# Fitting a nanobody to the strands and loops of a Streptomyces aldolase

The surface this nanobody covered on ketohydroxyglutarate aldolase from Streptomyces was a set of strands and their adjoining loops. Isoleucine, valine, alanine and methionine made part of it hydrophobic, and several glutamates and aspartates lay alongside.

The target, possibly one domain of the enzyme: MNSASSDSRDAGSEVRKVRVIVALDPDRFDAAVAAARNAGLTVESEMREIGTVVGTVPENALAALAAADGVEEVEQERTYRLPDPGSPMQ

The starting nanobody: QVQLQESGGGLVQAGGSLRLSCTTSGFASGISFMSWFRQAPGEEREFVGRINARDGSTRYADSVKGRFTISRDNAKNTFYLQMNSLKTEDTAVYYCAAASAGTYRPYWGQGTQVTVSS

Here is the predicted structure of the unmutated complex.
């Protein structure tokens, strides 16, 4: 079987990255961002004014990110709402 | 096109209560977190609290815990800040702010003044 048909998979990198918005301890923003990065978050936008960051994280690191010091909530883009097919960007 | 508008501010005596509203529009994919902040003259903007719009969980600054409650209506267009046992140090302009994973910046309301007299 050529289930190697699934050969399009890349054997060297199977960790999917997911986009998340992360609520952090507003009293310790910089330390919380550092802890989130150490847990695997790649930060794409810091919204310091409201204590949140948007970024990507390997799917298998979501639990570590959620447990990092100063990280209060992690929401995946997909867990809030599944966008269409064809959903427009806002 | 995204808009947030606070309302419900005013003058209230210490010990009293006031309910602020934040009406939202234009968030087609929804809001992940809604936060309330306040700013007194000459001071930095201070976090008051946050609600996770998905599951309703909340977090409050220590200075308001037990006195302030954030909630959301069933229509999901309006968030509230119920403020009880108000103190003169709660005097400030109150702002709501929202973000989601599909946005790259926070969106802010214009603010509503709360003045607590002794």
């Amino acid at each position: 079987m050529n289930s190697a048909s699934s050969d399009s998979r890349d054997a060297g990198s199977e960790v999917r990255k997911v986009r998340v918005i992360v609520a952090l301890d507003p009293d310790r923003f910089d330390a919380a961002v550092a802890a989130a990065r150490n847990a695997g978050l790649t930060v794409e936008s810091e919204m310091r004014e409201i204590g949140t960051v948007v970024g990507t994280v390997p799917e298998n690191a979501l639990a570590a990110l959620a447990a990092a010091d100063g990280v209060e909530e992690v929401e995946q883009e997909r867990t809030y709402r599944l966008p269409d097919p064809g959903s427009p960007m806002q | 096109q995204v808009q947030l508008q606070e309302s419900g501010g005013g003058l209230v005596q210490a010990g009293g209560s006031l309910r602020l509203s934040c009406t939202t529009s234009g968030f087609a994919s929804g809001i992940s977190f809604m936060s309330w902040f306040r700013q007194a003259p000459g001071e930095e903007r201070e976090f008051v609290g946050r609600i996770n719009a998905r599951d309703g969980s909340t977090r409050y600054a220590d200075s308001v815990k037990g006195r302030f409650t954030i909630s959301r209506d069933n229509a999901k267009n309006t968030f509230y800040l119920q403020m009880n046992s108000l103190k003169t140090e709660d005097t400030a302009v109150y702002y709501c702010a929202a973000a989601s994973a599909g946005t790259y910046r926070p969106y802010w309301g214009q603010g509503t003044q709360v003045t607590v007299s002794s």

All structures here were predicted, and every change in binding was computed from them rather than measured. Each trial made one or more swaps in the incumbent, the best design up to that point. Residues are numbered sequentially along each chain, not by an antibody scheme.

## CDR1 and CDR3 across the strands

The first trial, Gly30Tyr + Phe33Trp + Ser100Gly, was predicted to bind worse, so the start remained the incumbent. The binder's Phe33 had rested against the target's Ile21, Ala23, Glu73 and Glu75. Tryptophan kept these and added Val22, while the new Tyr30 reached the target's Arg78 and position 100 stayed peripheral. Elsewhere, the binder's Ser57 lost its hydrogen bond to the target's Glu73, and its Ala99 left the target's Met47. Those losses may have outweighed the gains, but no single swap could be blamed.

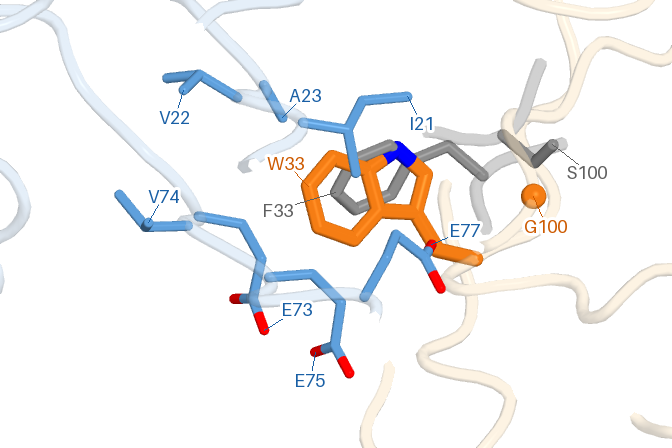
Phe33Trp and Ser100Gly, with old side chains in gray, new ones in orange, and target residues including Ile21, Val22 and Glu77 in blue. The close-ups each come from a single predicted structure, whose polar contacts are dashed; the text counts only contacts that most of the models share.

Tyr104Thr was expected to enhance affinity and was carried forward. Tyrosine had made a hydrogen bond to the target's Arg19 and a backbone hydrogen bond to Ser45, whereas threonine only grazed those residues and Met47. Meanwhile, the binder's Phe33 gained contact with the target's Val22. A smaller side chain in CDR3 may have let the rest of the interface settle more closely.

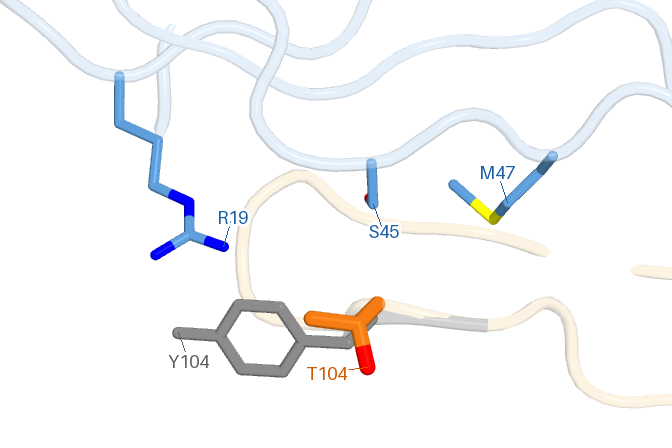
Tyr104Thr beside the target's Arg19, Ser45 and Met47.

With Gly102Ser, the nanobody was predicted to bind better, and this variant became the incumbent. Glycine and serine both merely brushed the target's Glu77, so the contacts did not explain the gain.

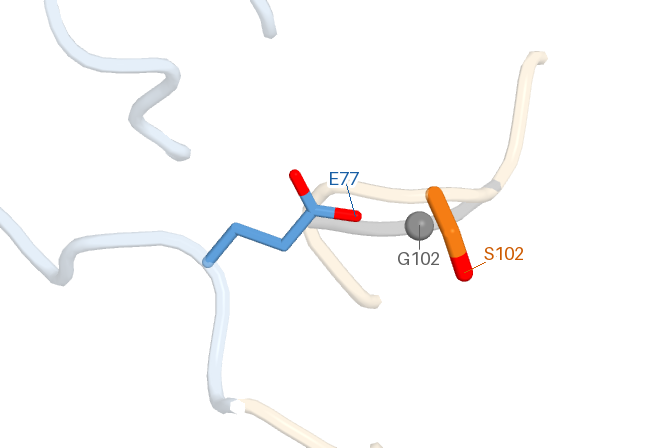
Gly102Ser near the target's Glu77.

Phe33Arg was predicted to bind far worse and was discarded. The phenyl ring had covered the target's Ile21, Val22 and Ala23 and leaned on Glu73 and Glu75. With arginine, the nanobody could not be placed reliably. The nearby glutamates might seem to invite a positive charge, but this spot probably needed a flat, nonpolar group.

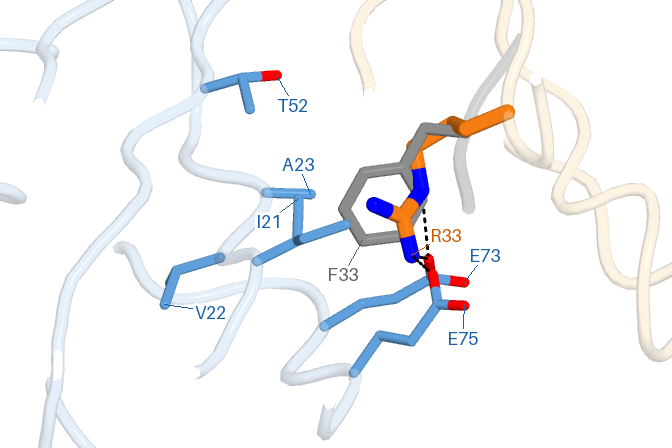
Phe33Arg among the target's Ile21, Val22, Ala23, Thr52, Glu73 and Glu75.

## Around the target's Ile21, Glu73 and Glu75

Ser32Val + Ser57Asn + Ser102Gly was expected to enhance affinity, and all three swaps entered the incumbent. Val32 kept serine's contact with the target's Ile21 and added Glu75. Asn57 preserved the hydrogen bond to the target's Glu73 while also lying against that residue, and position 102, glycine again, had no steady partner. The pose shifted, bringing the binder's Arg54 against the target's Arg78 and into a hydrogen bond with the Gln76 backbone. Closer packing plausibly helped, though the credit could not be divided among the swaps.

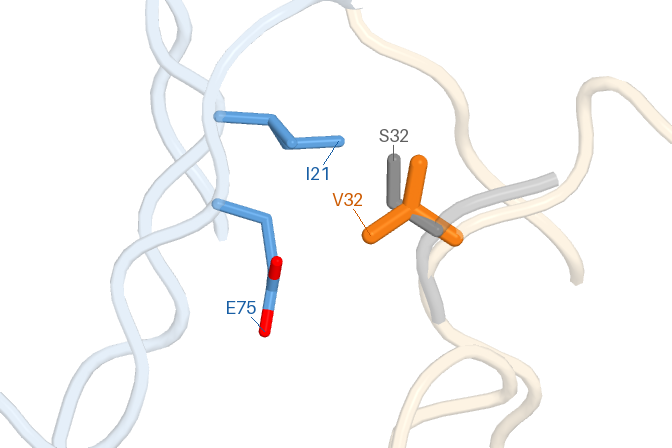
Ser32Val next to the target's Ile21 and Glu75.

A large drop in affinity was predicted for Phe33Thr + Arg59His + Pro106Phe, which was not kept. Besides removing the Phe33 ring, it replaced an arginine that formed salt bridges with the target's Asp25 and Glu72, and a proline seated on the target's Met47 and Ile50. No dependable complex emerged, and any of the three changes could have contributed.

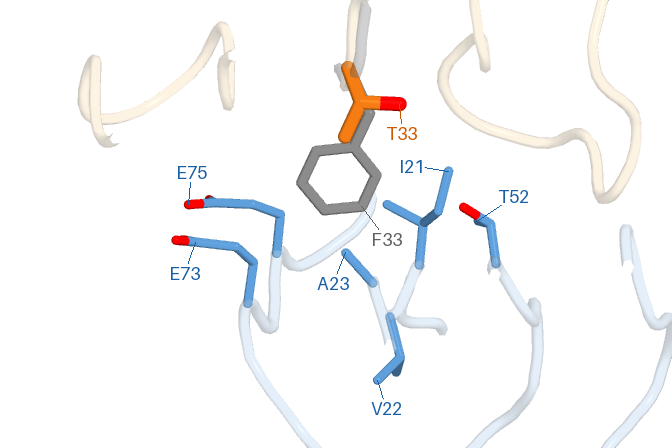
Phe33Thr, with the variant laid onto the earlier design's pose, near the target's Ile21, Ala23 and Thr52.

Ser100Thr left predicted binding about the same, and the incumbent stayed. Serine had skimmed the target's Ile21, Met47 and Val54, while threonine skimmed only Ile21. A new salt bridge between the binder's Arg59 and the target's Asp27 brought no evident benefit.

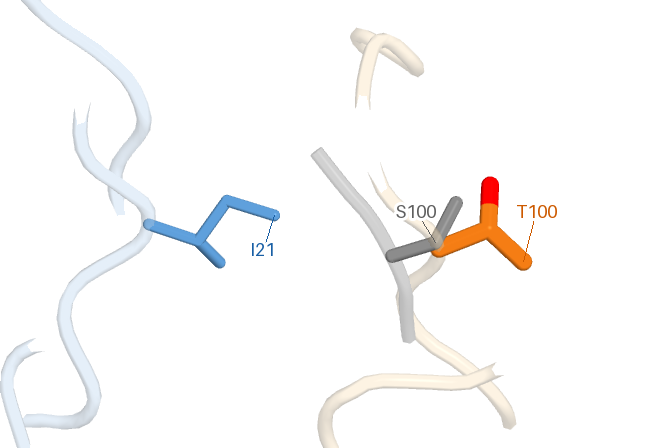
Ser100Thr beside the target's Ile21.

The Phe33Asn variant was predicted to bind far worse, so phenylalanine remained. In place of the ring's broad footprint, asparagine made only glancing contact with the target's Ala23, Ile50 and Thr52. The pose shifted, and the binder's Arg50 found hydrogen bonds to the target's backbone while its Arg54 lost one. New polar bonds apparently could not replace the hydrophobic cover.

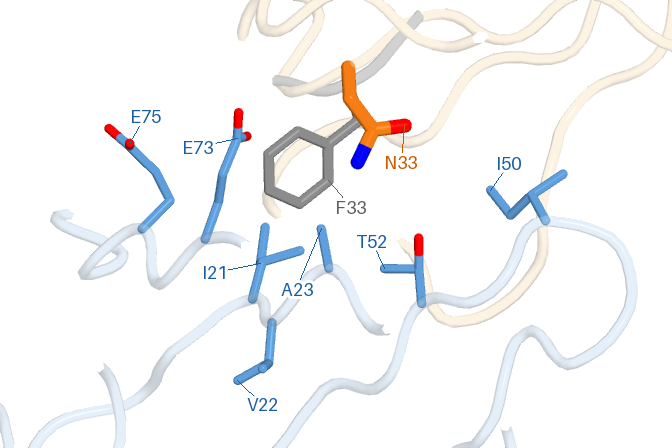
Phe33Asn with target residues including Ile21, Ala23, Ile50 and Thr52.

## CDR3 beside the target's Ser45 and Met47

Thr104Leu was expected to reduce affinity and was dropped. In the incumbent, threonine sat against the target's Ser45. Leucine made a backbone hydrogen bond there instead, and the binder's Phe33 lost touch with the target's Thr52. As with tyrosine, a bulkier residue here coincided with a smaller footprint for Phe33, suggesting that this position influenced how the ring was seated.

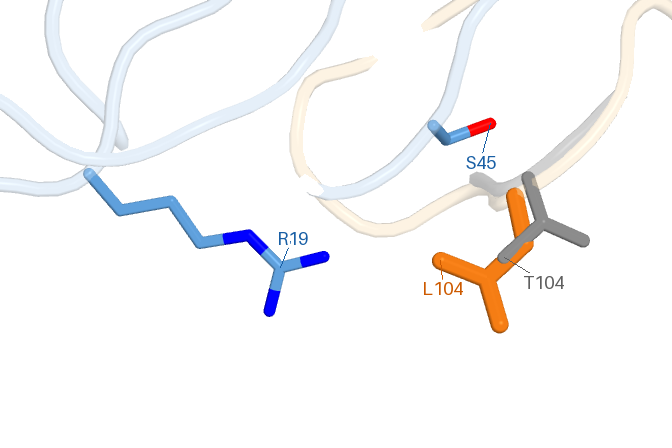
Thr104Leu near the target's Arg19 and Ser45.

For Ala99Arg, the prediction was far worse binding, and alanine stayed. Its methyl group had touched the target's Met47. Arginine instead reached the target's Ala23, formed a salt bridge with Glu72, and hydrogen-bonded to the backbones of Leu24, Ile50 and Gly51. These attractive contacts belonged to a different pose, however, which suggested that the long side chain did not fit the original one.

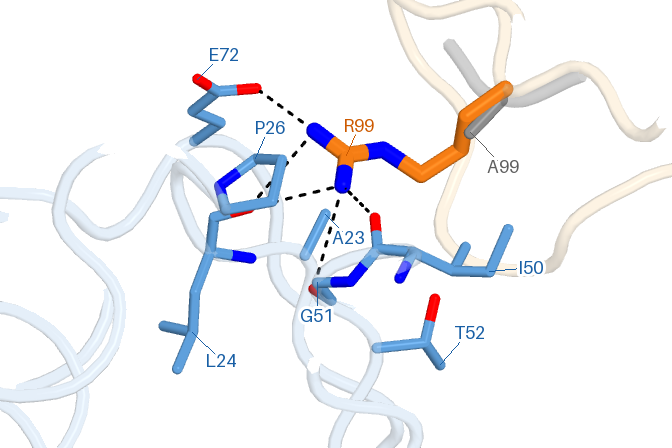
Ala99Arg, with the old binder laid onto the new pose, among the target's Ala23, Leu24, Ile50, Gly51 and Glu72.

## CDR2 along the acidic edge

Arg59Pro was expected to reduce affinity sharply and was rejected. Arginine had paired with the target's Asp25 and Glu72 and lain against Pro26, whereas proline scarcely reached Glu73. Losing the salt bridges was the likeliest cause, although proline could also have strained the backbone.

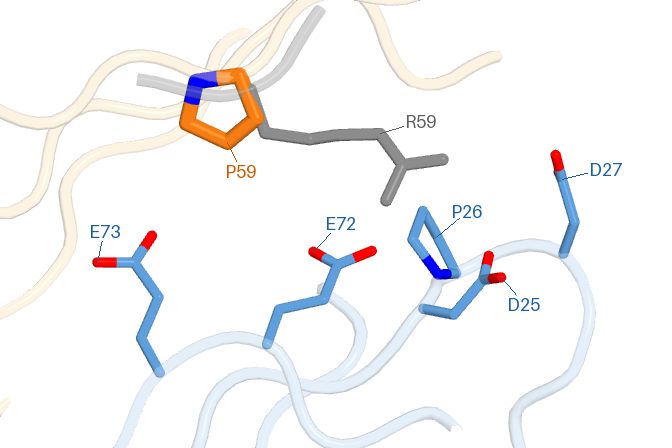
Arg59Pro facing the target's Asp25, Pro26, Asp27, Glu72 and Glu73.

Val32Ser + Arg54Tyr + Asn57Ser was predicted to bind worse, leaving the incumbent in place. Tyrosine still lay against the target's Glu75 and Arg78, but lacked arginine's salt bridge to Glu75 and its hydrogen bond to the Gln76 backbone. The two serines also gave up packing against the target's Glu75 and Glu73, so the cost may have been shared.

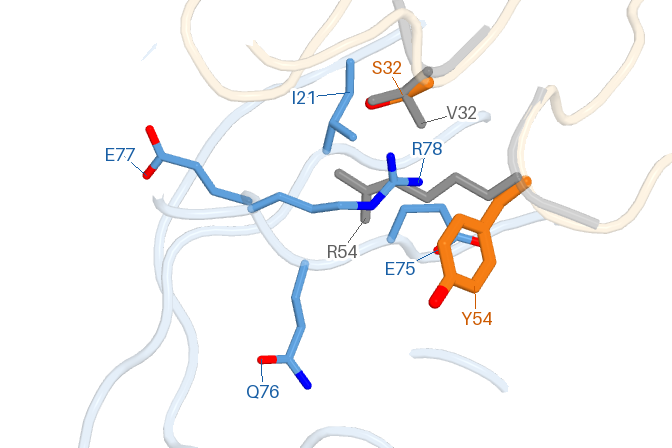
Arg54Tyr and Val32Ser near the target's Ile21, Glu75, Gln76 and Arg78.

Asn52His made no appreciable difference to expected affinity and was not adopted. Histidine maintained asparagine's hydrogen bonds to the target's Glu73 and Glu75, with its packing moving from Glu75 to Glu73. Keeping those bonds may have been enough, even though the binder's Arg54 lost its hold on the target's Gln76 and Arg78.

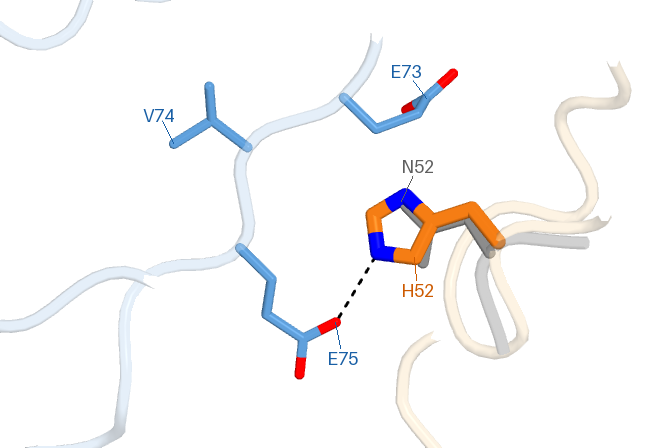
Asn52His beside the target's Glu73, Val74 and Glu75.

The Asn57Tyr variant was predicted to bind about as well as the incumbent, which was retained. Tyrosine stayed against the target's Glu73 without asparagine's hydrogen bond, while the binder's Gly102 gained a backbone hydrogen bond to the target's Glu77. The bond from position 57 seemed either dispensable or compensated.

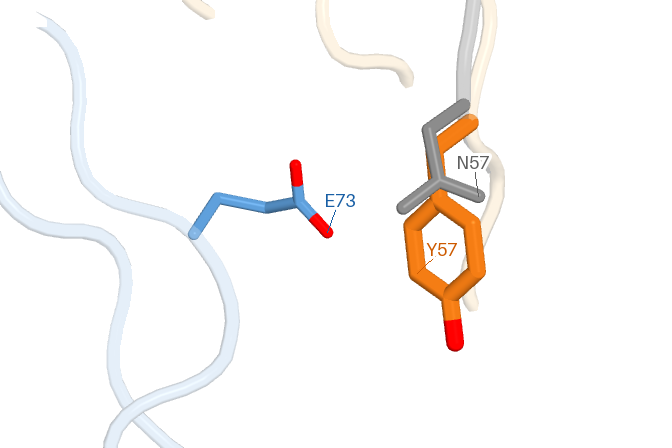
Asn57Tyr next to the target's Glu73.

## The binding loops and the base of CDR3

Ala28Thr + Asn57Ser + Thr104Tyr was predicted to bind far worse and was set aside. Ala28 had lacked a steady partner, while Asn57 and Thr104 had met the target's Glu73 and Ser45, respectively. The variant's placement was too uncertain to read new contacts. The result agreed with a preference for threonine at position 104 but did not isolate it.

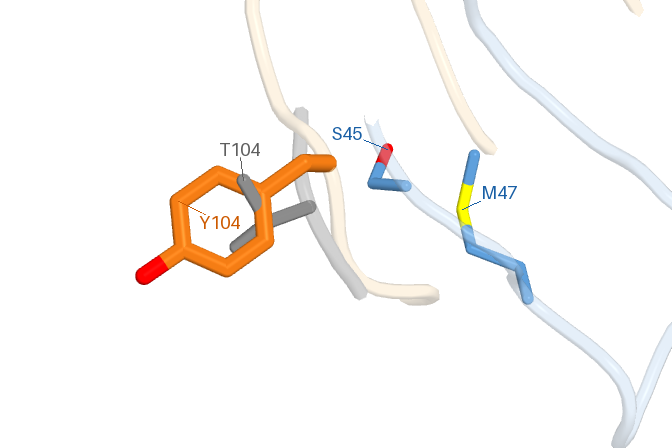
Thr104Tyr, with the variant laid onto the earlier design's pose, near the target's Ser45 and Met47.

Ala97Tyr was expected to reduce affinity greatly, so alanine was kept. Tyrosine pressed against the target's Ile50, which alanine had hardly reached. However, the binder's Phe33, Arg54 and Thr104 lost their respective contacts with the target's Thr52, Arg78 and Ser45. The large ring may have acted as a wedge, gaining one local contact while loosening others across the interface.

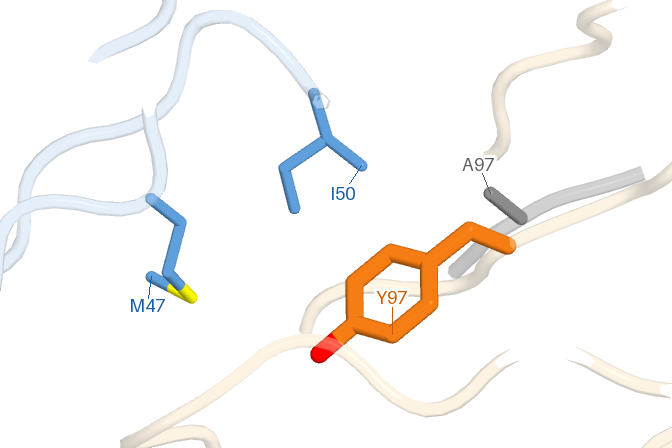
Ala97Tyr beside the target's Met47 and Ile50.

Val32Phe + Arg54Asp + Ala99Phe gave far worse predicted binding and was not carried forward. Both rings widened their contacts, Phe32 to the target's Glu77 and Phe99 to its Ile21 and Val54. But the pose shifted, and the binder's Phe33 came away from the target's Val22 and Thr52. Asp54 also put a negative charge beside the target's Glu75, where a salt bridge had been. Crowding and repulsion were both plausible causes.

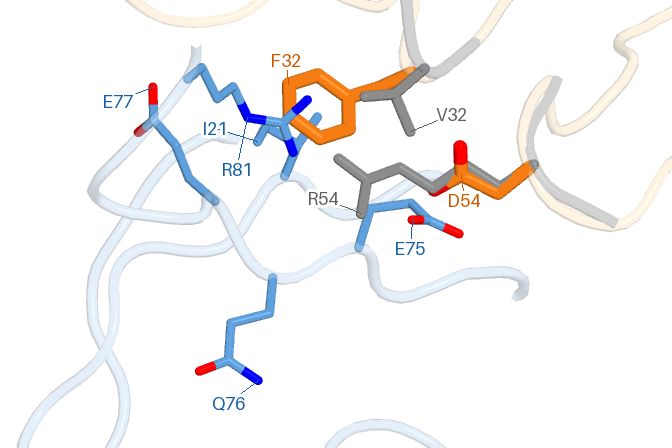
Val32Phe and Arg54Asp, with the old binder laid onto the new pose, near the target's Ile21, Glu75 and Glu77.

Val32Ser + Arg54Gly + Arg105Pro was predicted to bind far worse, and the incumbent stood. Glycine retained none of Arg54's contacts with the target's Glu75, Gln76 and Arg78, and Ser32 touched the target's Ile21 but no longer Glu75. Position 105 only grazed the target's Met47 before and after. The weakened grip around Glu75 offered one explanation, though glycine and proline might also have altered the loops' shapes.

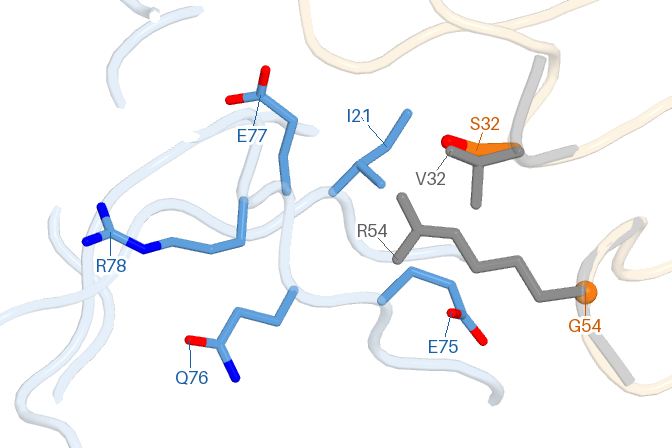
Arg54Gly and Val32Ser with the target's Ile21, Glu75, Gln76 and Arg78.

## The whole interface

The best design overall came from the fifth trial and differed from the start by Ser32Val + Ser57Asn + Tyr104Thr. It was predicted to bind far better than the start, with a confidently modelled interface.

Its sequence: QVQLQESGGGLVQAGGSLRLSCTTSGFASGIVFMSWFRQAPGEEREFVGRINARDGNTRYADSVKGRFTISRDNAKNTFYLQMNSLKTEDTAVYYCAAASAGTTRPYWGQGTQVTVSS

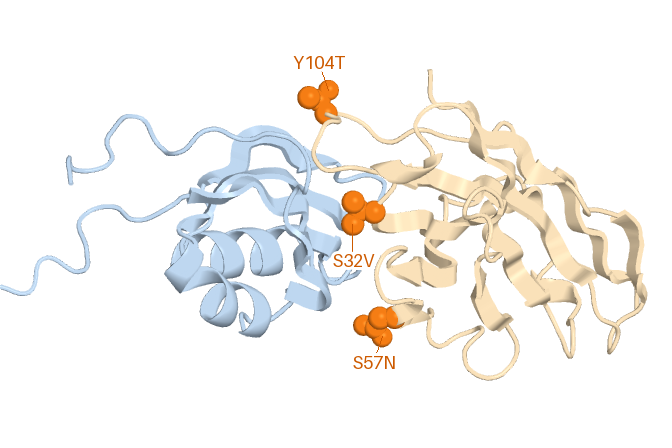
The whole final complex, with the target in pale blue, the binder in pale orange, and side chains that differ from the start as orange spheres.

The predictions favored a hydrophobic center, with the binder's Phe33 spread over the target's Ile21, Val22, Ala23 and Thr52. Neither arginine nor asparagine could stand in for it. The binder's Ala99, Pro106, Phe37 and Trp108 extended the nonpolar cover around the target's Met47 and Ile50.

Along the acidic edge, they favored positive charges and hydrogen-bond donors. The binder's Arg59 paired with the target's Asp25 and Glu72, and its Arg50, never varied, also met Glu72. Its Arg54 paired with the target's Glu75, though it was only replaced alongside other swaps. Asparagine or histidine served at binder position 52, and asparagine or tyrosine at 57.

Elsewhere on the binder, compact side chains fared best: alanine at 97 and 99, threonine at 104 and, on evidence from combined swaps only, valine at 32. The predictions argued against putting a polar residue at 33, stripping arginines from CDR2, or adding bulk at 97, 99 or 104, even when that bulk made new contacts of its own.